# Mutations in a nanobody modelled against Immunity protein 53

The binder covers a surface of bacterial Immunity protein 53 formed by a helical stretch near the C-terminus, the neighbouring strands and the N-terminal tip. All structures and binding changes described here come from computation, with no laboratory measurement.

Target sequence: MKNFQWLENWYESHHDGDWEHTYGIRIETIDNPGWKIEIDIAETKFENLEQIFCLIENNENDWHGIEIKNKKYTAVGDIKKLDFLIGKFRNIISTFSKKIIVAFEE

Starting nanobody (VHH) sequence: QVKLEESGGGLVQAGGSLRLSCAASGSTSGLDNMGWFRQAPGKEREFVADIELELGWTYYADSVKGRFTIYRDNYKNTVYLQMNSLKPEDTAVYYCNATDVLEELDYWGQGTQVTVSS

Co-folded model of the target and the binder:
Amino acid sequence: MKNFQWLENWYESHHDGDWEHTYGIRIETIDNPGWKIEIDIAETKFENLEQIFCLIENNENDWHGIEIKNKKYTAVGDIKKLDFLIGKFRNIISTFSKKIIVAFEE
Amino acid sequence: QVKLEESGGGLVQAGGSLRLSCAASGSTSGLDNMGWFRQAPGKEREFVADIELELGWTYYADSVKGRFTIYRDNYKNTVYLQMNSLKPEDTAVYYCNATDVLEELDYWGQGTQVTVSS
């Protein structure tokens, strides 16, 4: 729940009247069962991030997978992972922002 | 509460190597990331490297890419910074950082001195 509100604020900070006509955030159920989240990062300062797909599977009811590819964050997880998957995106953004802020301070 | 303890700093000649360690203790299950910052005399603290503890994803400052490697142990309580091809410009106090993103908490170690002589 807490990470969902963060995502709302992140979206608010990135729409400019044009971005949201081409790009966006997609959340859907999948047949596993579970969740899939896709967040476009194209035309943001994060667009060059890349991470190969990594699956963590503790058991059939506790699993998630995440990648960043083709300027898109894609994450999947079991039915209890929706806010968790948003939290992983939040973590990536926060970590990258730390790197950018330090670099700009000289 | 989380406590971070750095070790492995020291004096080394340019071109040499050092390995820093940071051990986390206490309520560590909520930590998402651990990493390193550094501060040279008269300069602002700067990012060096970070690892996401669950997935193993790594991030590096451009100035250290290809020379420094961050990695974690099997229990995710300790991170290491392997520093190769060291330069005098790498001279700084190196601080361990750990982050709990959900609670919006950052933890810092006391720092360990790295000195690279020419």

Residues are numbered sequentially along each chain, without an antibody numbering scheme. Each step mutates the reference, meaning the best design so far, and is compared with it. Mutations are always in the binder.

## Step 1: E54R

Binder E54, in CDR2, rests against target I56 and forms a salt bridge with target K88. As a result of E54R, predicted affinity decreases. No reliable pose emerges, probably because a positive side chain now faces the lysine.

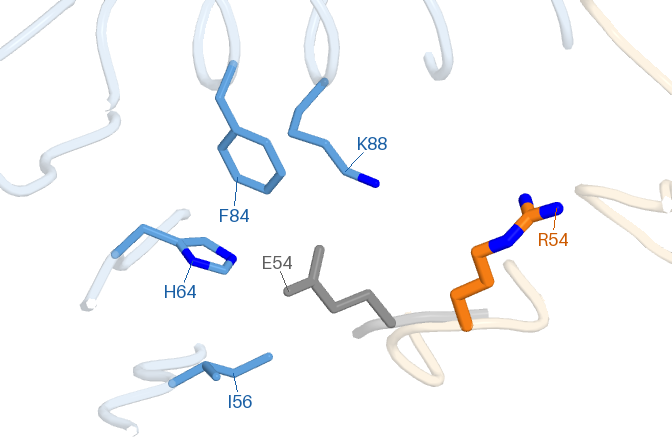
E54R near target I56, H64, F84 and K88, with the old side chain gray, the new one orange and target residues blue. These views use one predicted model apiece and draw its polar contacts as dashes; some don't hold up in repeat predictions, and the text doesn't count them.

## Step 2: Y59L

Binder Y59, in CDR2, lies against target T95. With Y59L, the binder is predicted to bind much like the reference, which stays. Leucine reaches target T95, F96 and K99, while binder W57 loses target Q51 and I66, so gains and losses may cancel.

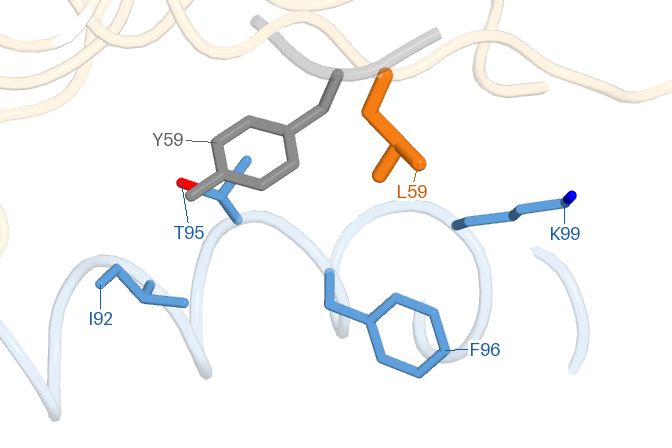
Y59L near target I92, T95, F96 and K99.

## Step 3: E54K

Lysine replaces binder E54, the neighbour of target I56 and K88. Should E54K be adopted, the target is expected to be held more weakly. As with arginine, the pose is uncertain, consistent with repulsion from target K88.

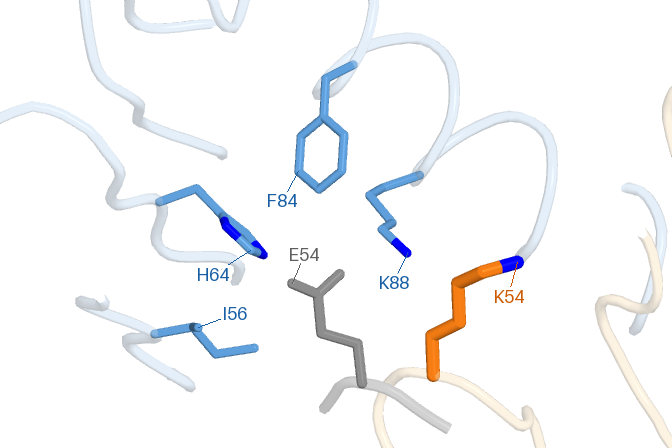
E54K near target I56, H64, F84 and K88.

## Step 4: L55F/L102E

Binder L55, in CDR2, contacts target C54, I56 and I66, and binder L102, in CDR3, contacts target K2. For predicted binding, L55F/L102E is beneficial, and it becomes the reference.

Binder F55 keeps the leucine's partners and adds target H64, while binder W57 gains target C54. Binder E102 lies near the like charge of target D83. The larger ring may cover the hydrophobic strand surface better, but neither mutation can be credited alone.

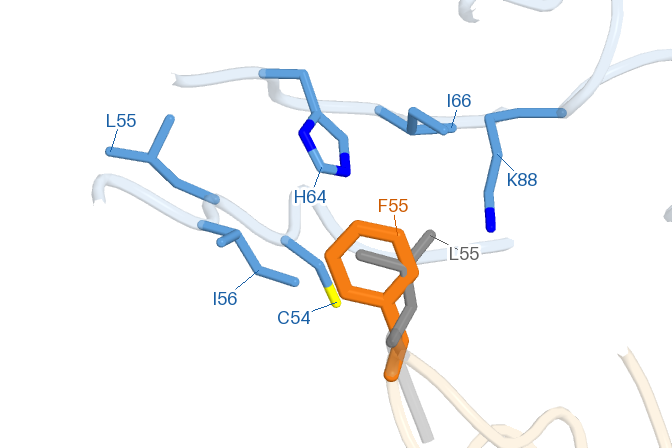
L55F near target C54, L55, I56, H64, I66 and K88.

## Step 5: D50H

Binder D50, in CDR2, only grazes target T95 and K98. With D50H, predicted affinity holds, and the reference stays. Histidine settles against target T95, perhaps offsetting hydrogen bonds lost from binder N33 to target T95 and from binder T99 to target K98.

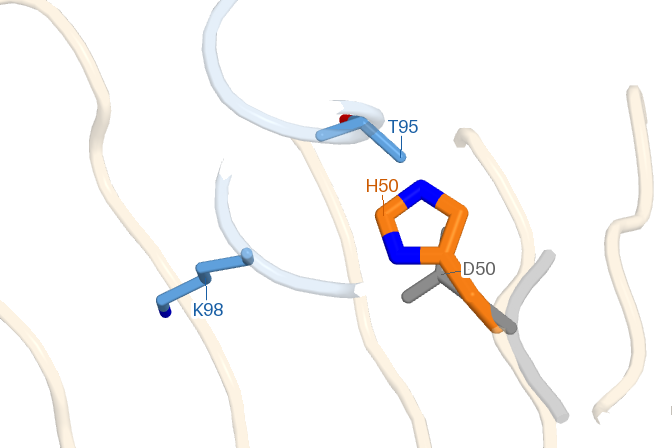
D50H near target T95 and K98.

## Step 6: E54P

In this reference, binder E54 hydrogen-bonds to target H64 as well as contacting target I56 and K88. The E54P binder is predicted to bind far more loosely. No dependable pose is found. Proline offers neither the charge nor the side-chain hydrogen bond, and may also distort the loop.

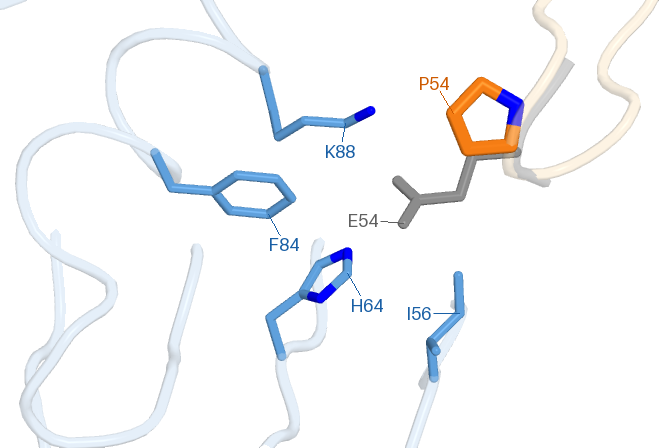
E54P near target I56, H64, F84 and K88.

## Step 7: E54D

This mutation shortens binder E54, which contacts target I56, H64 and K88, by a methylene group. With E54D adopted, the target is expected to be held more tightly, and this design becomes the reference.

Aspartate keeps the hydrogen bond and salt bridge, and lies against target K88 instead of I56. The shorter acid may place its charge with less flexibility, outweighing a hydrogen bond lost between binder N33 and target T95.

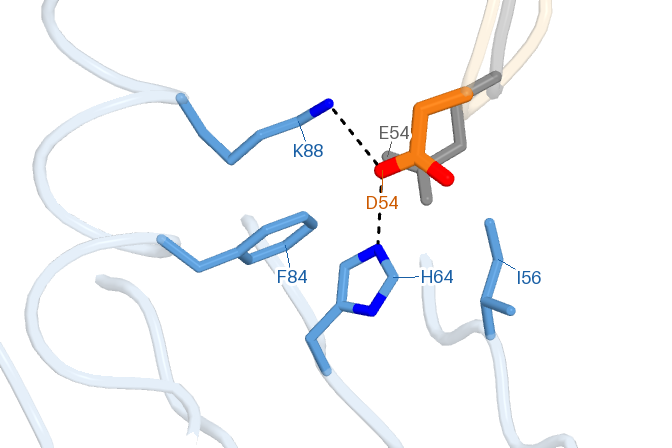
E54D near target I56, H64, F84 and K88.

## Step 8: W57R

Binder W57, in CDR2, covers target Q51, C54, I66 and I92. For predicted binding, W57R is strongly detrimental. Arginine hydrogen-bonds to target Q51 and the backbone of target E50, but the hydrophobic contacts disappear, as does the salt bridge from binder E52 to target K88. Polar bonds apparently cannot replace the ring's packing.

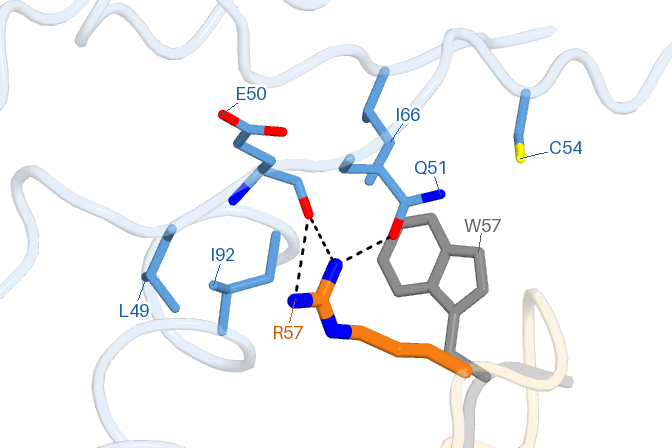
W57R near target L49, E50, Q51, C54, I66 and I92.

## Step 9: W57Q

Glutamine replaces binder W57 over target Q51, C54, I66 and I92. As a result, predicted affinity decreases sharply. The new side chain only brushes target Q51, and a salt bridge gained between binder D106 and target K98 does not compensate. Since this replacement is uncharged, lost packing is the likelier common cause at position 57.

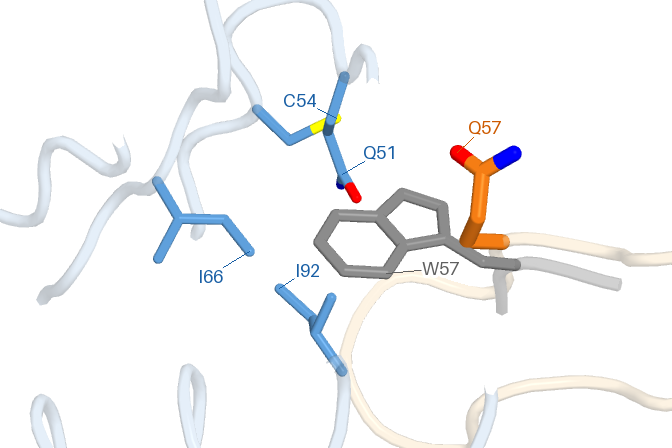
W57Q near target Q51, C54, I66 and I92.

## Step 10: E102A

Binder E102 lies against target K2 and near the acidic target D83. The E102A binder is predicted to bind about as well as the reference, which stays. Alanine makes glancing contact with target M1, N3 and R90, and binder D106 pairs with target K98. The glutamate seems to offer little net benefit in this pose.

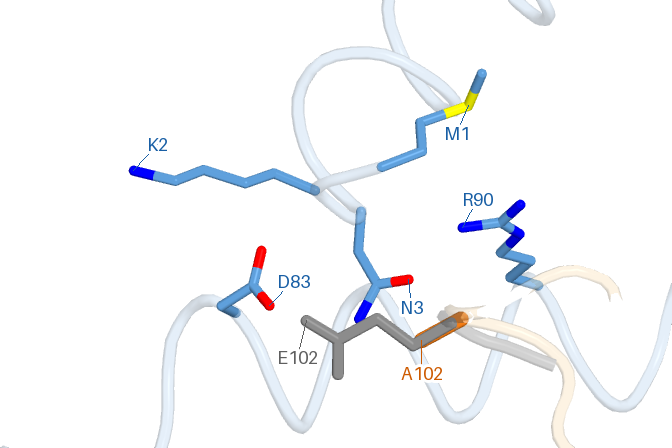
E102A near target M1, K2, N3, D83 and R90.

## Step 11: T99D

Binder T99, in CDR3, hydrogen-bonds to target K98. With T99D in place, the target is expected to be held more tightly, and the mutation is carried forward.

The pose shifts, and binder D99 and D50 both form salt bridges with target K99. Binder D54 also settles against target H64, while binder N97 loses its hydrogen bond to target K98. Surrounding target K99 with acids probably stabilizes the new arrangement.

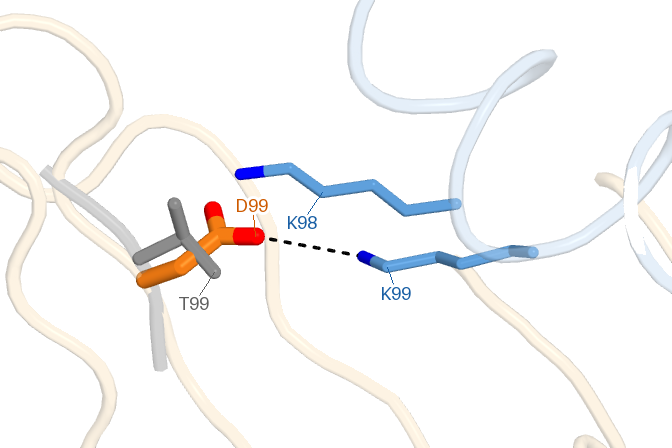
T99D near target K98 and K99.

## Step 12: D54E

Binder D54 contacts target H64 and K88, through a hydrogen bond and a salt bridge respectively. For predicted binding, D54E is strongly detrimental. Glutamate keeps both bonds and regains target I56, but the pose moves and binder F55 loses target L55. The longer acid may displace CDR2, although the contacts hardly explain so large a drop.

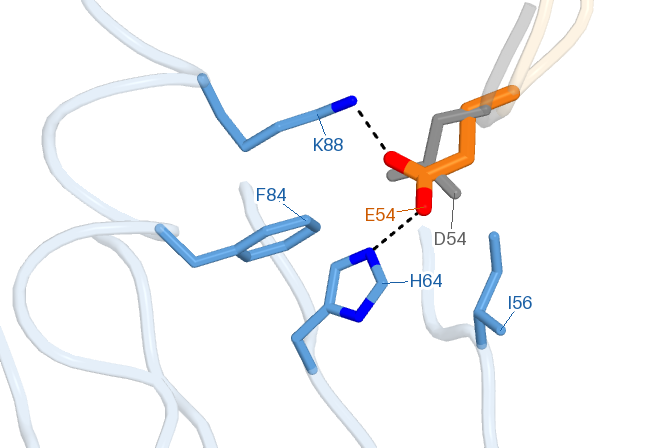
D54E near target I56, H64, F84 and K88.

## Step 13: N33G

Binder N33, in CDR1, hydrogen-bonds to target N91. As a result of N33G, predicted affinity falls steeply. Glycine makes no lasting contact, and the binder shifts: its D50 leaves target K99, its Y59 leaves target F96, and its D99 gains target K98. The asparagine may help set the binder's position along the helix.

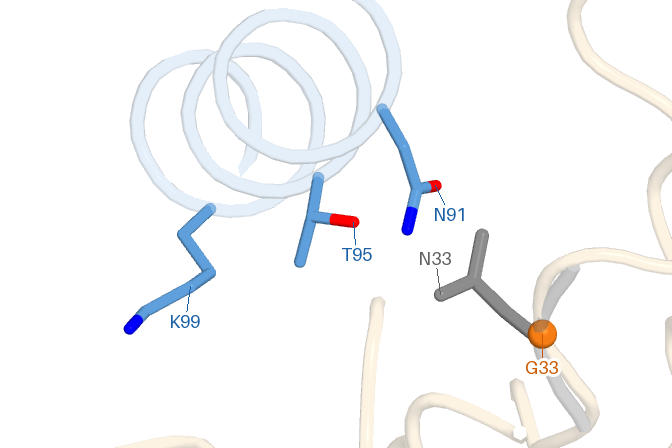
N33G near target N91, T95 and K99.

## Step 14: E102Y

In the current pose, binder E102 contacts target K2 and N3 and hydrogen-bonds to the backbone of target M1 and N3, still near target D83. The E102Y binder is predicted to bind more loosely. Tyrosine keeps the packing and makes a backbone hydrogen bond with target K2. Losing the bonds to target M1 and N3 may cost more than removing the charge saves.

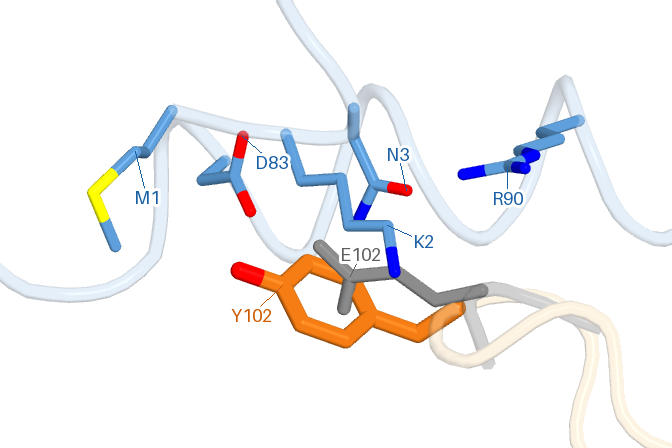
E102Y near target M1, K2, N3, D83 and R90.

## Step 15: N33G/Y59E

Binder N33 bonds to target N91, and binder Y59 rests on target T95 and F96. Should N33G/Y59E be adopted, the target is expected to be held far more weakly.

Binder G33 has no stable partner, while binder E59 forms a salt bridge with target K99. The pose shifts, loosening contacts of binder D50, D54 and F55. N33G alone already causes a large predicted loss, so the effect of Y59E is unclear.

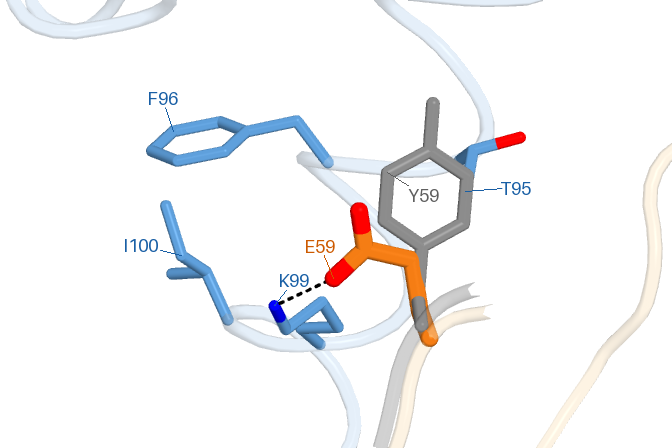
Y59E near target T95, F96, K99 and I100.

## Step 16: E52Y

Binder E52, in CDR2, forms a salt bridge with target K88. For predicted binding, E52Y is strongly detrimental. Tyrosine only skims target K88 and N91, and the shifted pose breaks the bond from binder N33 to target N91. New salt bridges to target K98 do not compensate, suggesting that target K88 needs this acid as well as binder D54.

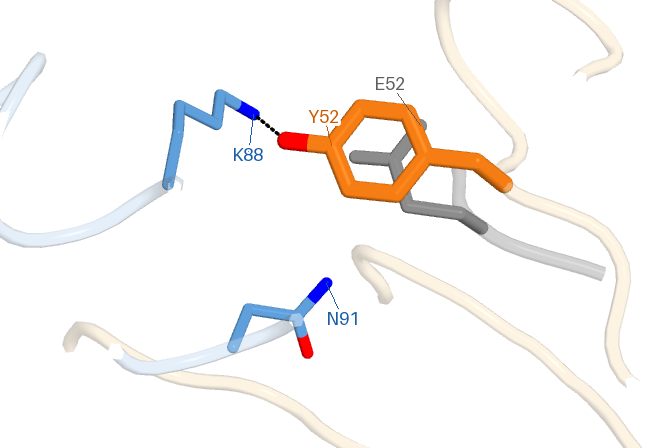
E52Y near target K88 and N91.

## Step 17: E52D/E102A

Binder E52 pairs with target K88, and binder E102 holds target M1, K2 and N3. As a result of E52D/E102A, predicted affinity decreases sharply.

Binder D52 hydrogen-bonds to target N91 instead, and binder A102 makes only faint contacts. The pose moves, separating binder D50 from target K99. Aspartate may be too short to reach target K88, but E102A was neutral only before T99D changed the pose, so either mutation could contribute.

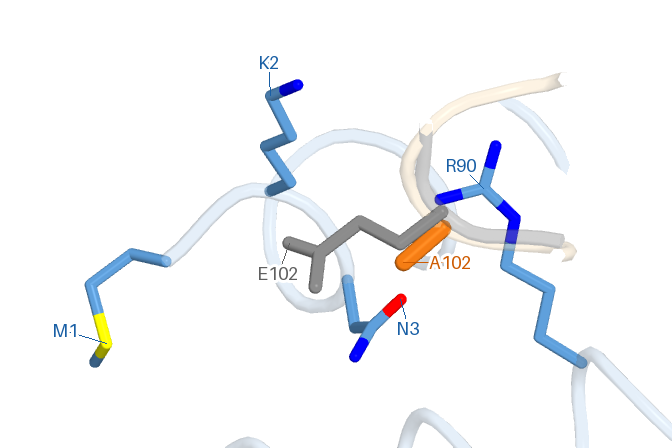
E102A near target M1, K2, N3 and R90.

## Step 18: D50A

Binder D50 now lies against target K99 and forms a salt bridge with it. The D50A binder is predicted to bind more loosely. Alanine has no persistent contact and binder Y59 loses target F96, although binder D99 and D106 gain target K98. Histidine was tolerated before this salt bridge existed, so the value of the acid probably depends on the pose.

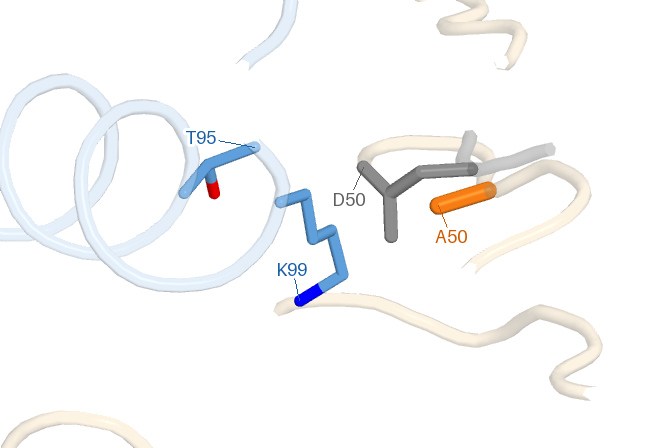
D50A near target T95 and K99.

## Step 19: E102H

Histidine replaces binder E102 at target M1, K2 and N3. Should E102H be adopted, the target is expected to be held far more weakly. Histidine only grazes target M1, N3 and R90, and in the shifted pose binder D50 loses target K99 and binder Y59 loses target F96. Weaker attachment at the target's N-terminus may let the whole binder slip.

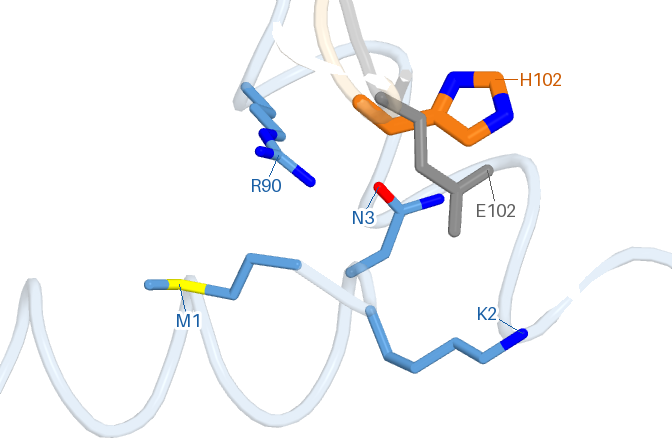
E102H near target M1, K2, N3 and R90.

## The final design

The best design is that of step 11, carrying E54D/L55F/T99D/L102E. Its modelled interface is confident, and it is predicted to bind far better than the starting nanobody.

Final sequence: QVKLEESGGGLVQAGGSLRLSCAASGSTSGLDNMGWFRQAPGKEREFVADIELDFGWTYYADSVKGRFTIYRDNYKNTVYLQMNSLKPEDTAVYYCNADDVEEELDYWGQGTQVTVSS

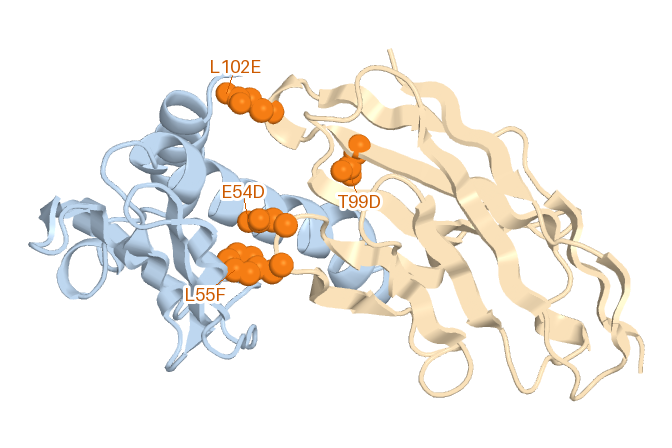
The final complex, with the target pale blue, the binder pale orange and side chains that differ from the start as orange spheres.

## What the target favors

The predictions favor large hydrophobic side chains over target C54, I56, I66 and I92. Binder W57 resists both polar replacements, and F55 fits beside it, though its own contribution is not isolated. Binder position 59, against target T95, accepts tyrosine or, in the starting design, leucine.

The target's lysines call for well-placed acids. Target K88 is best served by glutamate at binder position 52 and aspartate at 54, and target K99 by aspartates at binder positions 50 and 99. The final pose also favors binder N33 against target N91, and binder E102 at the target's N-terminus despite the nearby target D83.

The predictions argue against positive charge, proline or the longer acid at binder position 54, tyrosine at 52, glycine at 33, alanine at 50 and aromatic rings at 102. A substitution tolerated in one pose needs rechecking once the binder moves.